The target is a bacterial protein with a hemerythrin-like domain. Its binding site combines the N-terminal stretch with neighboring helices, a hydrophobic surface bordered by charged side chains.

Target sequence: MALAWNDDLAVGFGRIDEQHKELFERYNNLIQSCREGDGREAIGVMLEFMVEYVTVHFAEEDRFMVRYNYPERGEHLAAHRELFDHVNNVRRELQECGPTVAVITSINHTMLAWLIRHVKQTDIKLARFLVAQAA

The binder is an 82-residue minibinder with two helices, the first supplying most of the interface.

Starting sequence: SEEERRSISIRILYVEISIITVELILDFVKAEYREAVNSSSASRARIESLARMIRRLRAALARLEAKLERLERELEELRRRR

All structures and binding effects here come from calculation rather than experiment. Mutations are always in the binder, and each trial is built on and compared with the reference, the best design so far.

## Trial 1: Positions 5, 17 and 24

Changing arginine 5 to glutamate, isoleucine 17 to serine and leucine 24 to tyrosine is predicted to destabilize the complex greatly. In the reference, Arg5 pairs with target Asp8, Ile17 lies against target Asn108 and Leu112, and Leu24 meets target Arg35 and Met46. The variant cannot be placed reliably, but glutamate might repel Asp8.

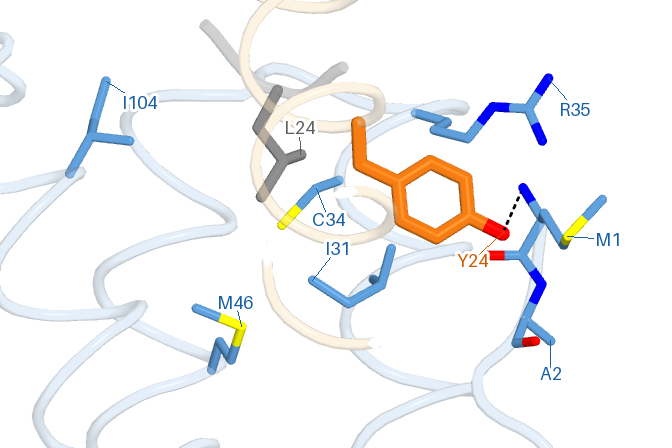
Leucine 24 to tyrosine near target Arg35 and Met46, with the old side chain gray, the new one orange and target residues blue. In every panel, a dashed line is a polar contact in that particular model; the text counts only contacts that most of the models share.

## Trial 2: Positions 14, 16 and 20

With tyrosine 14 to valine, glutamate 16 to isoleucine and isoleucine 20 to methionine, predicted affinity falls. The new geometry is uncertain, though an isoleucine side chain cannot replace Glu16's hydrogen bond to the backbone of target Ala4.

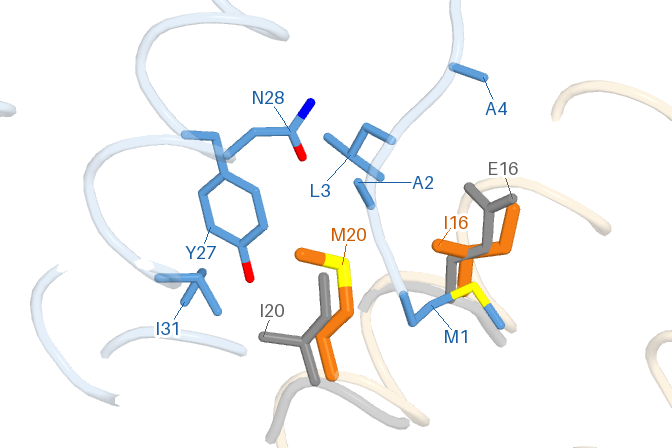
Isoleucine 20 to methionine and glutamate 16 to isoleucine, near target Met1, Leu3 and Ala4.

## Trial 3: Positions 20, 21 and 75

Mutating isoleucine 20 to valine, threonine 21 to phenylalanine and leucine 75 to lysine ranks far lower, with no dependable binding mode. Thr21 had hydrogen-bonded to target Asn108, and phenylalanine would replace its hydroxyl with a bulky ring.

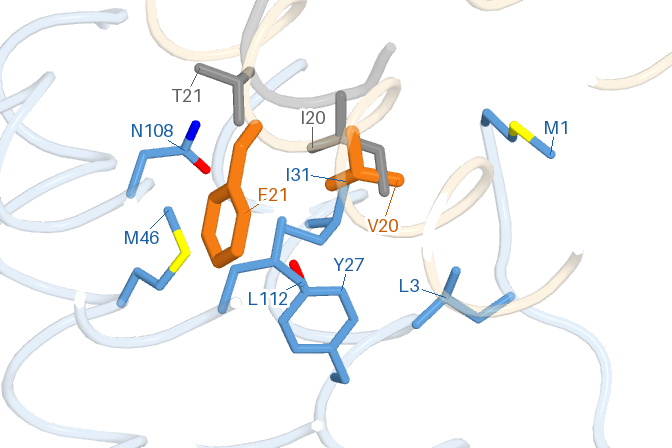
Isoleucine 20 to valine and threonine 21 to phenylalanine, near target Ile31 and Asn108.

## Trial 4: Positions 14 and 53

Tyrosine 14 to glutamate with methionine 53 to lysine is expected to enhance affinity. Tyr14 only grazed target Ile116, whereas Glu14 forms a salt bridge with target Arg117. Lys53, on the second helix, just brushes target Val101. The new charge pair is a plausible cause, though neither mutation is tested alone. Both enter the reference.

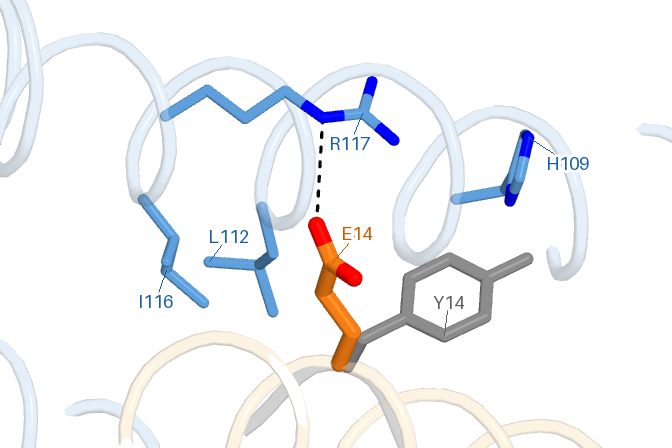
Tyrosine 14 to glutamate, near target Ile116 and Arg117.

## Trial 5: Positions 9 and 20

The calculation strongly disfavors serine 9 to lysine with isoleucine 20 to phenylalanine. Ser9 had hydrogen-bonded to target Asn6, and Ile20 nestled between the target's N-terminus and its Ile31. Both replacements may be too large, although there is no trustworthy structure to check.

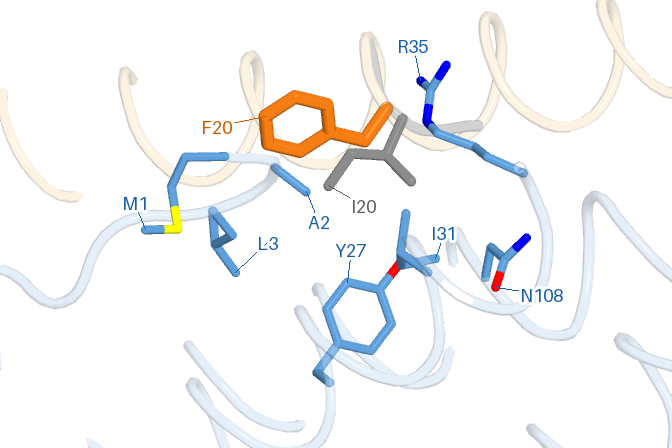
Isoleucine 20 to phenylalanine, near target Leu3, Tyr27 and Ile31.

## Trial 6: Positions 16 and 28

After glutamate 16 to proline and phenylalanine 28 to leucine, predicted affinity falls steeply and the binder's placement is unclear. Proline probably distorts the first helix, while leucine offers less surface where Phe28 covered target Ile43 and Ile104.

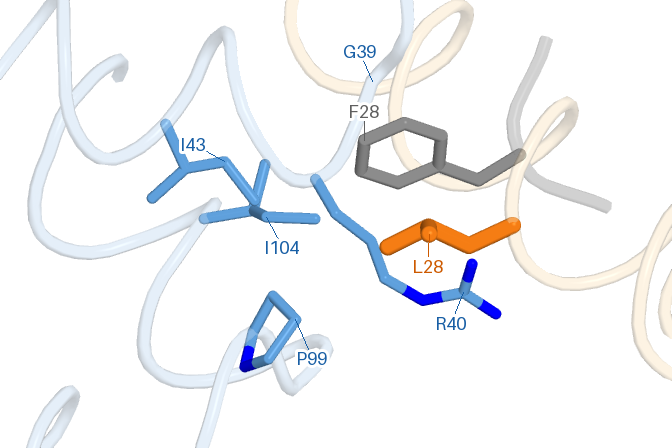
Phenylalanine 28 to leucine, near target Arg40, Ile43 and Ile104.

## Trial 7: Positions 27 and 75

Aspartate 27 to threonine with leucine 75 to valine ranks lower. Thr27 gives up the salt bridge to target Arg35, and Glu14's bridge to target Arg117 also disappears. Position 75 hardly reaches the target either way, so lost charge pairing seems the likelier explanation.

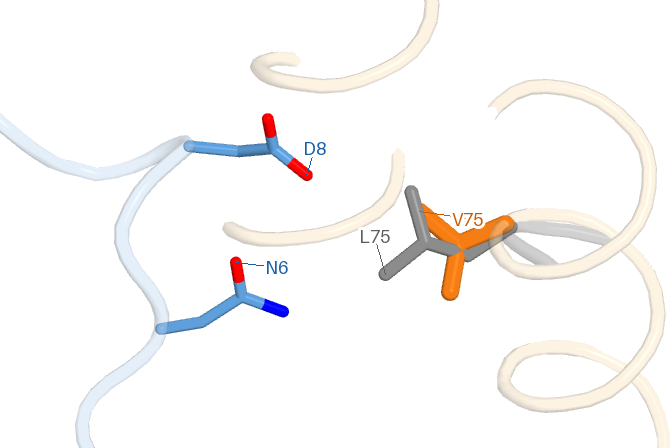
Leucine 75 to valine, near target Asn6 and Asp8.

## Trial 8: Positions 9, 17 and 79

Together, serine 9 to arginine, isoleucine 17 to tryptophan and arginine 79 to threonine are expected to reduce affinity sharply. No credible complex emerges. The two larger residues may crowd the interface, and threonine is probably too short to reach Arg79's partners, target Asn6 and Asp8.

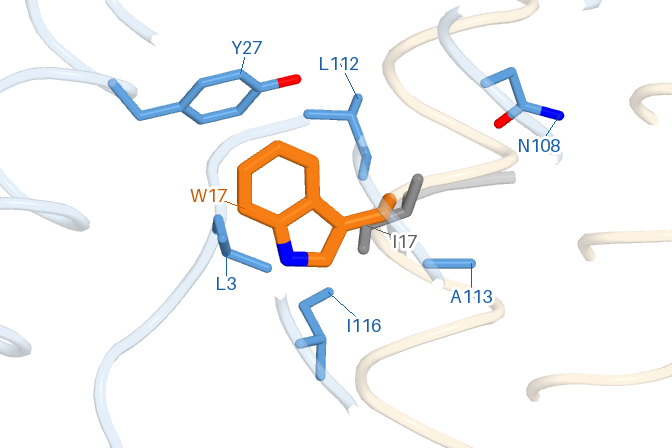
Isoleucine 17 to tryptophan, near target Asn108, Leu112 and Ile116.

## Trial 9: Positions 9, 17 and 81

With serine 9 to alanine, isoleucine 17 to glycine and arginine 81 to glutamine, predicted affinity rises greatly. Ala9 loses the hydrogen bond to target Asn6 but rests against target Asp8 and Leu9. Gly17 only skims target Leu3 and Leu112, and position 81 still makes no lasting contact.

Elsewhere, Glu14 switches from target Arg117 to Lys120, Leu24 reaches target Asn108, and Phe28 reaches target Thr100, while Thr21 and Ile25 lose some packing. Glycine usually costs helix stability, but removing bulk here may let the whole helix seat better. The three mutations share the credit and pass into the reference.

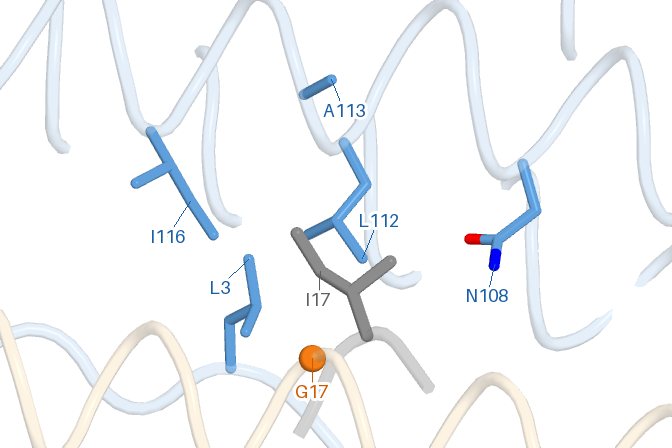
Isoleucine 17 to glycine, near target Leu3, Asn108 and Leu112.

## Trial 10: Positions 8 and 65

Isoleucine 8 to valine with glutamate 65 to lysine leaves predicted affinity essentially unchanged. Neither position engages the target consistently, before or after, and the reference stays as it is.

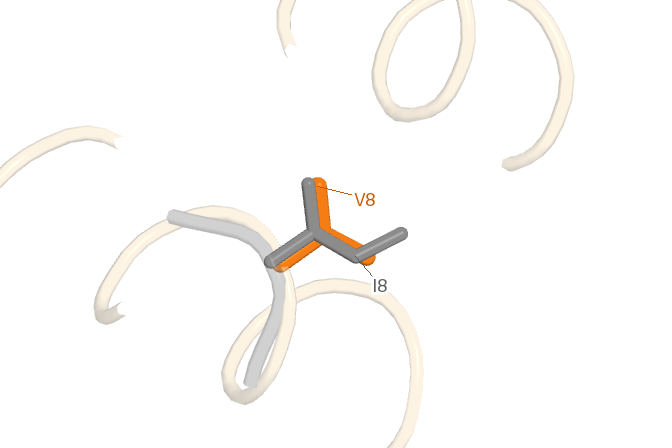
Isoleucine 8 to valine, with no target residue near enough to draw.

## Trial 11: Positions 17, 19 and 20

Changing glycine 17 to alanine, isoleucine 19 to methionine and isoleucine 20 to threonine is predicted to destabilize the complex. Ala17 now presses on target Leu112, and Met19 keeps the contact with target Met1. Thr20 hydrogen-bonds to that methionine's backbone but no longer packs against the target's first three residues, perhaps a poor exchange in a hydrophobic spot.

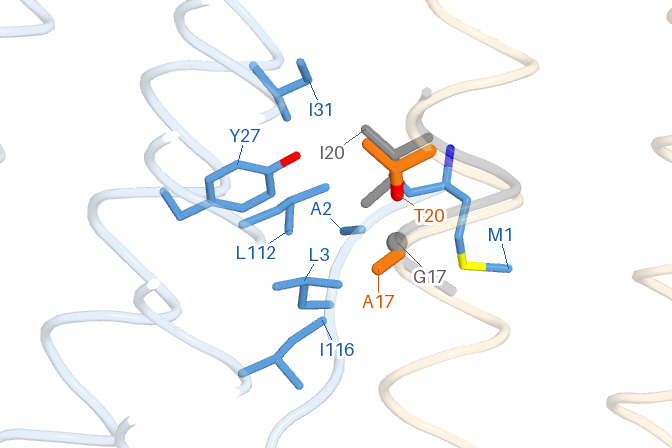
Isoleucine 20 to threonine and glycine 17 to alanine, near target Met1, Ile31 and Leu112.

## Trial 12: Positions 6, 17 and 28

The combination of arginine 6 to alanine, glycine 17 to valine and phenylalanine 28 to histidine ranks much lower. Ala6 loses arginine's hydrogen bonds to the backbone of target Leu9, Ala10 and Val119. His28 abandons the packing against target Thr100, Val101 and Ile104. Val17 adds contact with target Asn108 and Leu112, but both ends of the interface appear loosened.

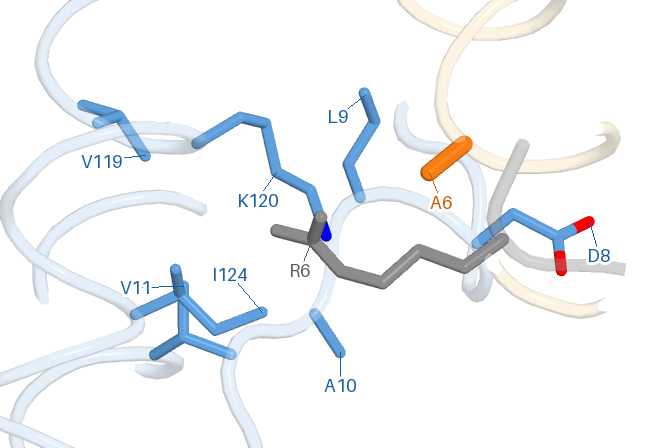
Arginine 6 to alanine, near target Leu9, Ala10 and Val119.

## Trial 13: Positions 6, 13 and 19

Mutating arginine 6 to serine, leucine 13 to tyrosine and isoleucine 19 to valine is heavily disfavored by the calculation. Tyr13 broadens its packing and gains hydrogen bonds to the backbone of target Ala4 and Asn6, while Val19 still touches target Met1. However, Ser6 loses arginine's backbone bonds, and Arg5 and Ala9 lose packing, which may outweigh those gains.

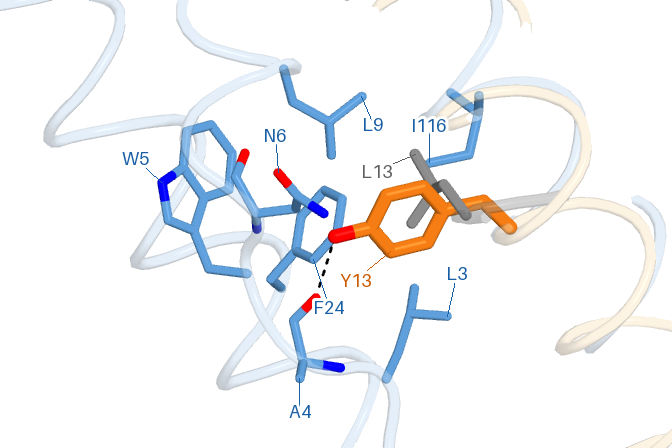
Leucine 13 to tyrosine, near target Ala4, Asn6 and Phe24.

## Trial 14: Positions 6 and 24

Arginine 6 to valine with leucine 24 to histidine is expected to reduce affinity severely, and the model finds no convincing fit. Valine cannot make arginine's side-chain hydrogen bonds, and polar histidine may sit poorly where Leu24 met target Ile31, Cys34 and Ile104.

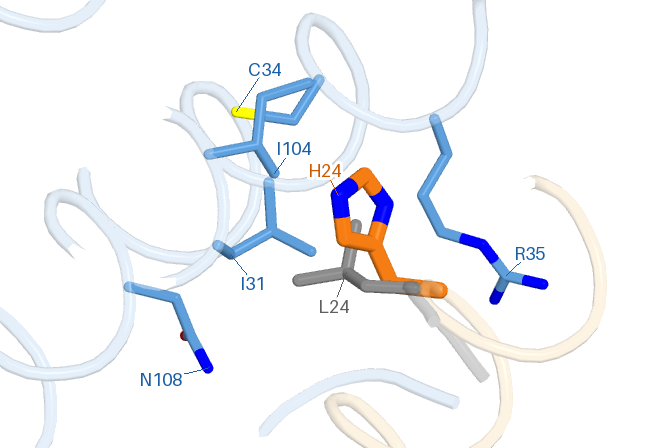
Leucine 24 to histidine, overlaid on the reference pose near target Ile31, Cys34 and Ile104.

## Trial 15: Positions 13 and 19

With leucine 13 to lysine and isoleucine 19 to valine, predicted affinity falls. Lys13 keeps contact with target Leu3 and Phe24 and hydrogen-bonds to the backbone of target Ala4, but Glu16 loses its own bond there. Val19 stays on target Met1. Placing a charge among hydrophobic residues is a likely cost.

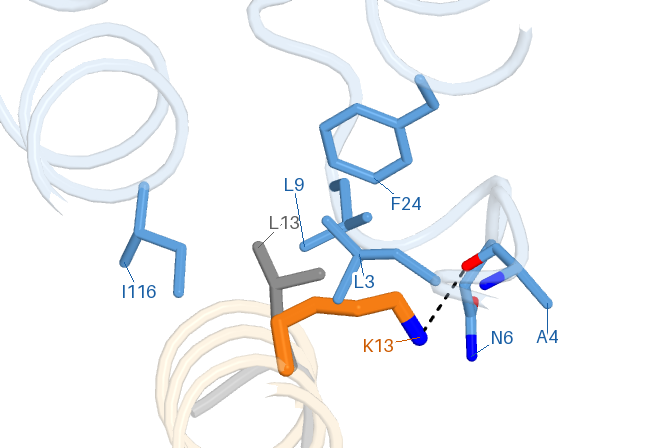
Leucine 13 to lysine, near target Leu3, Ala4 and Phe24.

## Trial 16: Positions 10, 19 and 23

Changing isoleucine 10 to glutamate, isoleucine 19 to glutamate and glutamate 23 to lysine ranks far lower and leaves the pose unresolved. The isoleucines had leaned on target Lys120 and Met1, respectively. Glu23 had paired with target Arg35, which lysine would probably repel.

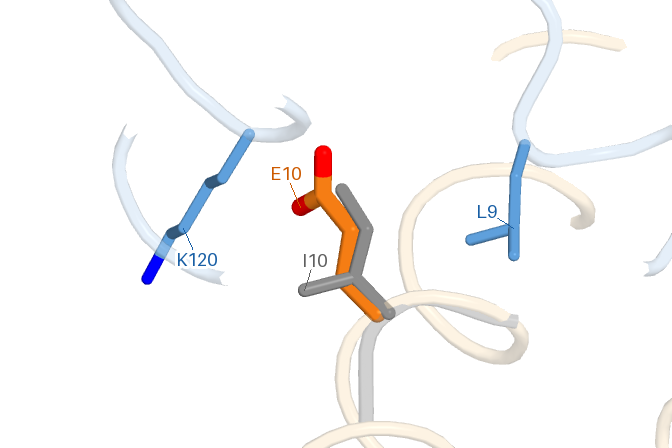
Isoleucine 10 to glutamate, overlaid on the reference pose near target Leu9 and Lys120.

## Trial 17: Positions 5, 13 and 75

Together, arginine 5 to glutamine, leucine 13 to methionine and leucine 75 to phenylalanine are predicted to destabilize the complex greatly. Neutral glutamine cannot keep the salt bridge to target Asp8, but without a reliable structure the cause remains open.

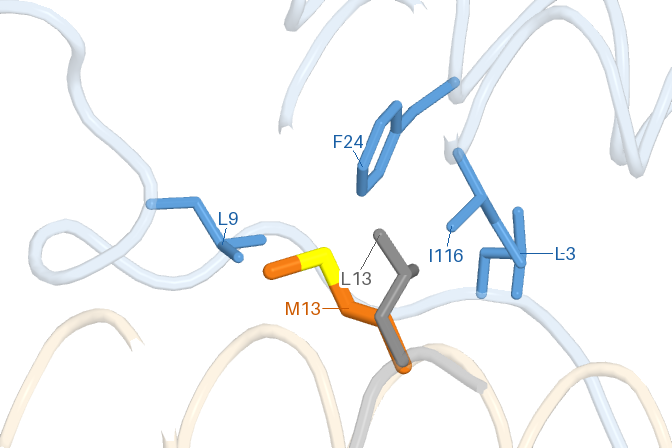
Leucine 13 to methionine, overlaid on the reference pose near target Leu3, Phe24 and Ile116.

## Trial 18: Positions 6 and 79

Arginine 6 to leucine with arginine 79 to leucine is strongly disfavored by the calculation, which yields no clear binding mode. Leucine side chains can replace neither Arg6's bonds to the target backbone nor Arg79's to target Asn6 and Asp8, so this end presumably loses its anchoring.

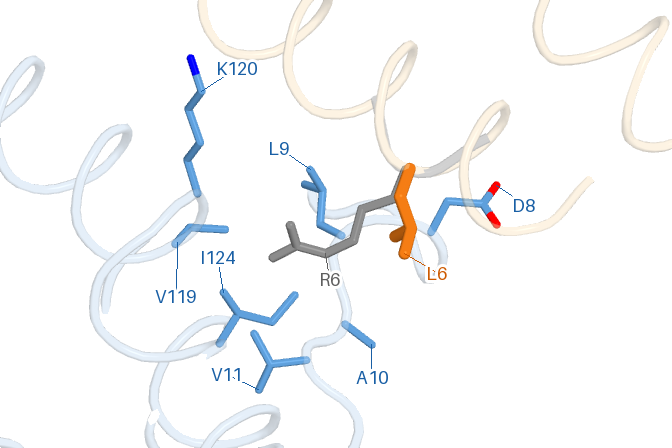
Arginine 6 to leucine, overlaid on the reference pose near target Leu9, Ala10 and Val119.

## The final design

The best design comes from trial 9 and ranks far higher than the start, with a confidently predicted interface. It carries Ala9, Glu14, Gly17, Lys53 and Gln81.

Final sequence: SEEERRSIAIRILEVEGSIITVELILDFVKAEYREAVNSSSASRARIESLARKIRRLRAALARLEAKLERLERELEELRRQR

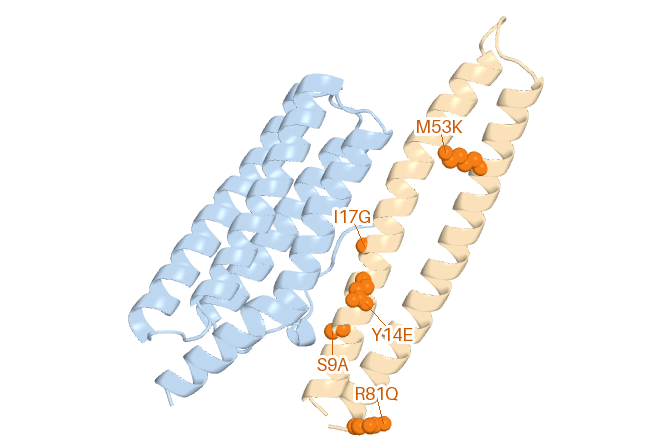
The final complex, with the target pale blue, the binder pale orange and side chains that differ from the start as orange spheres.

Because the mutations come in groups, preferences at single positions are inferences. The predictions favor a hydrophobic stripe along the binder's first helix: Leu13 against target Leu3, Phe24 and Ile116, Ile20 and Leu24 around target Ile31, and Phe28 against target Val101 and Ile104. Alongside these they favor very small residues, alanine at binder position 9 and glycine at 17.

Around the stripe, they favor complementary polar groups: Arg6 bonding to the target backbone, Arg5 and Arg79 at target Asp8, Glu14 at target Lys120, and Glu23 and Asp27 at target Arg35. Glu16 and Thr21 add hydrogen bonds to target Ala4 and Asn108. They disfavor designs that remove these arginines, reverse paired charges, put polar residues in the stripe, add bulk at binder positions 9 or 17, or place proline within the first helix.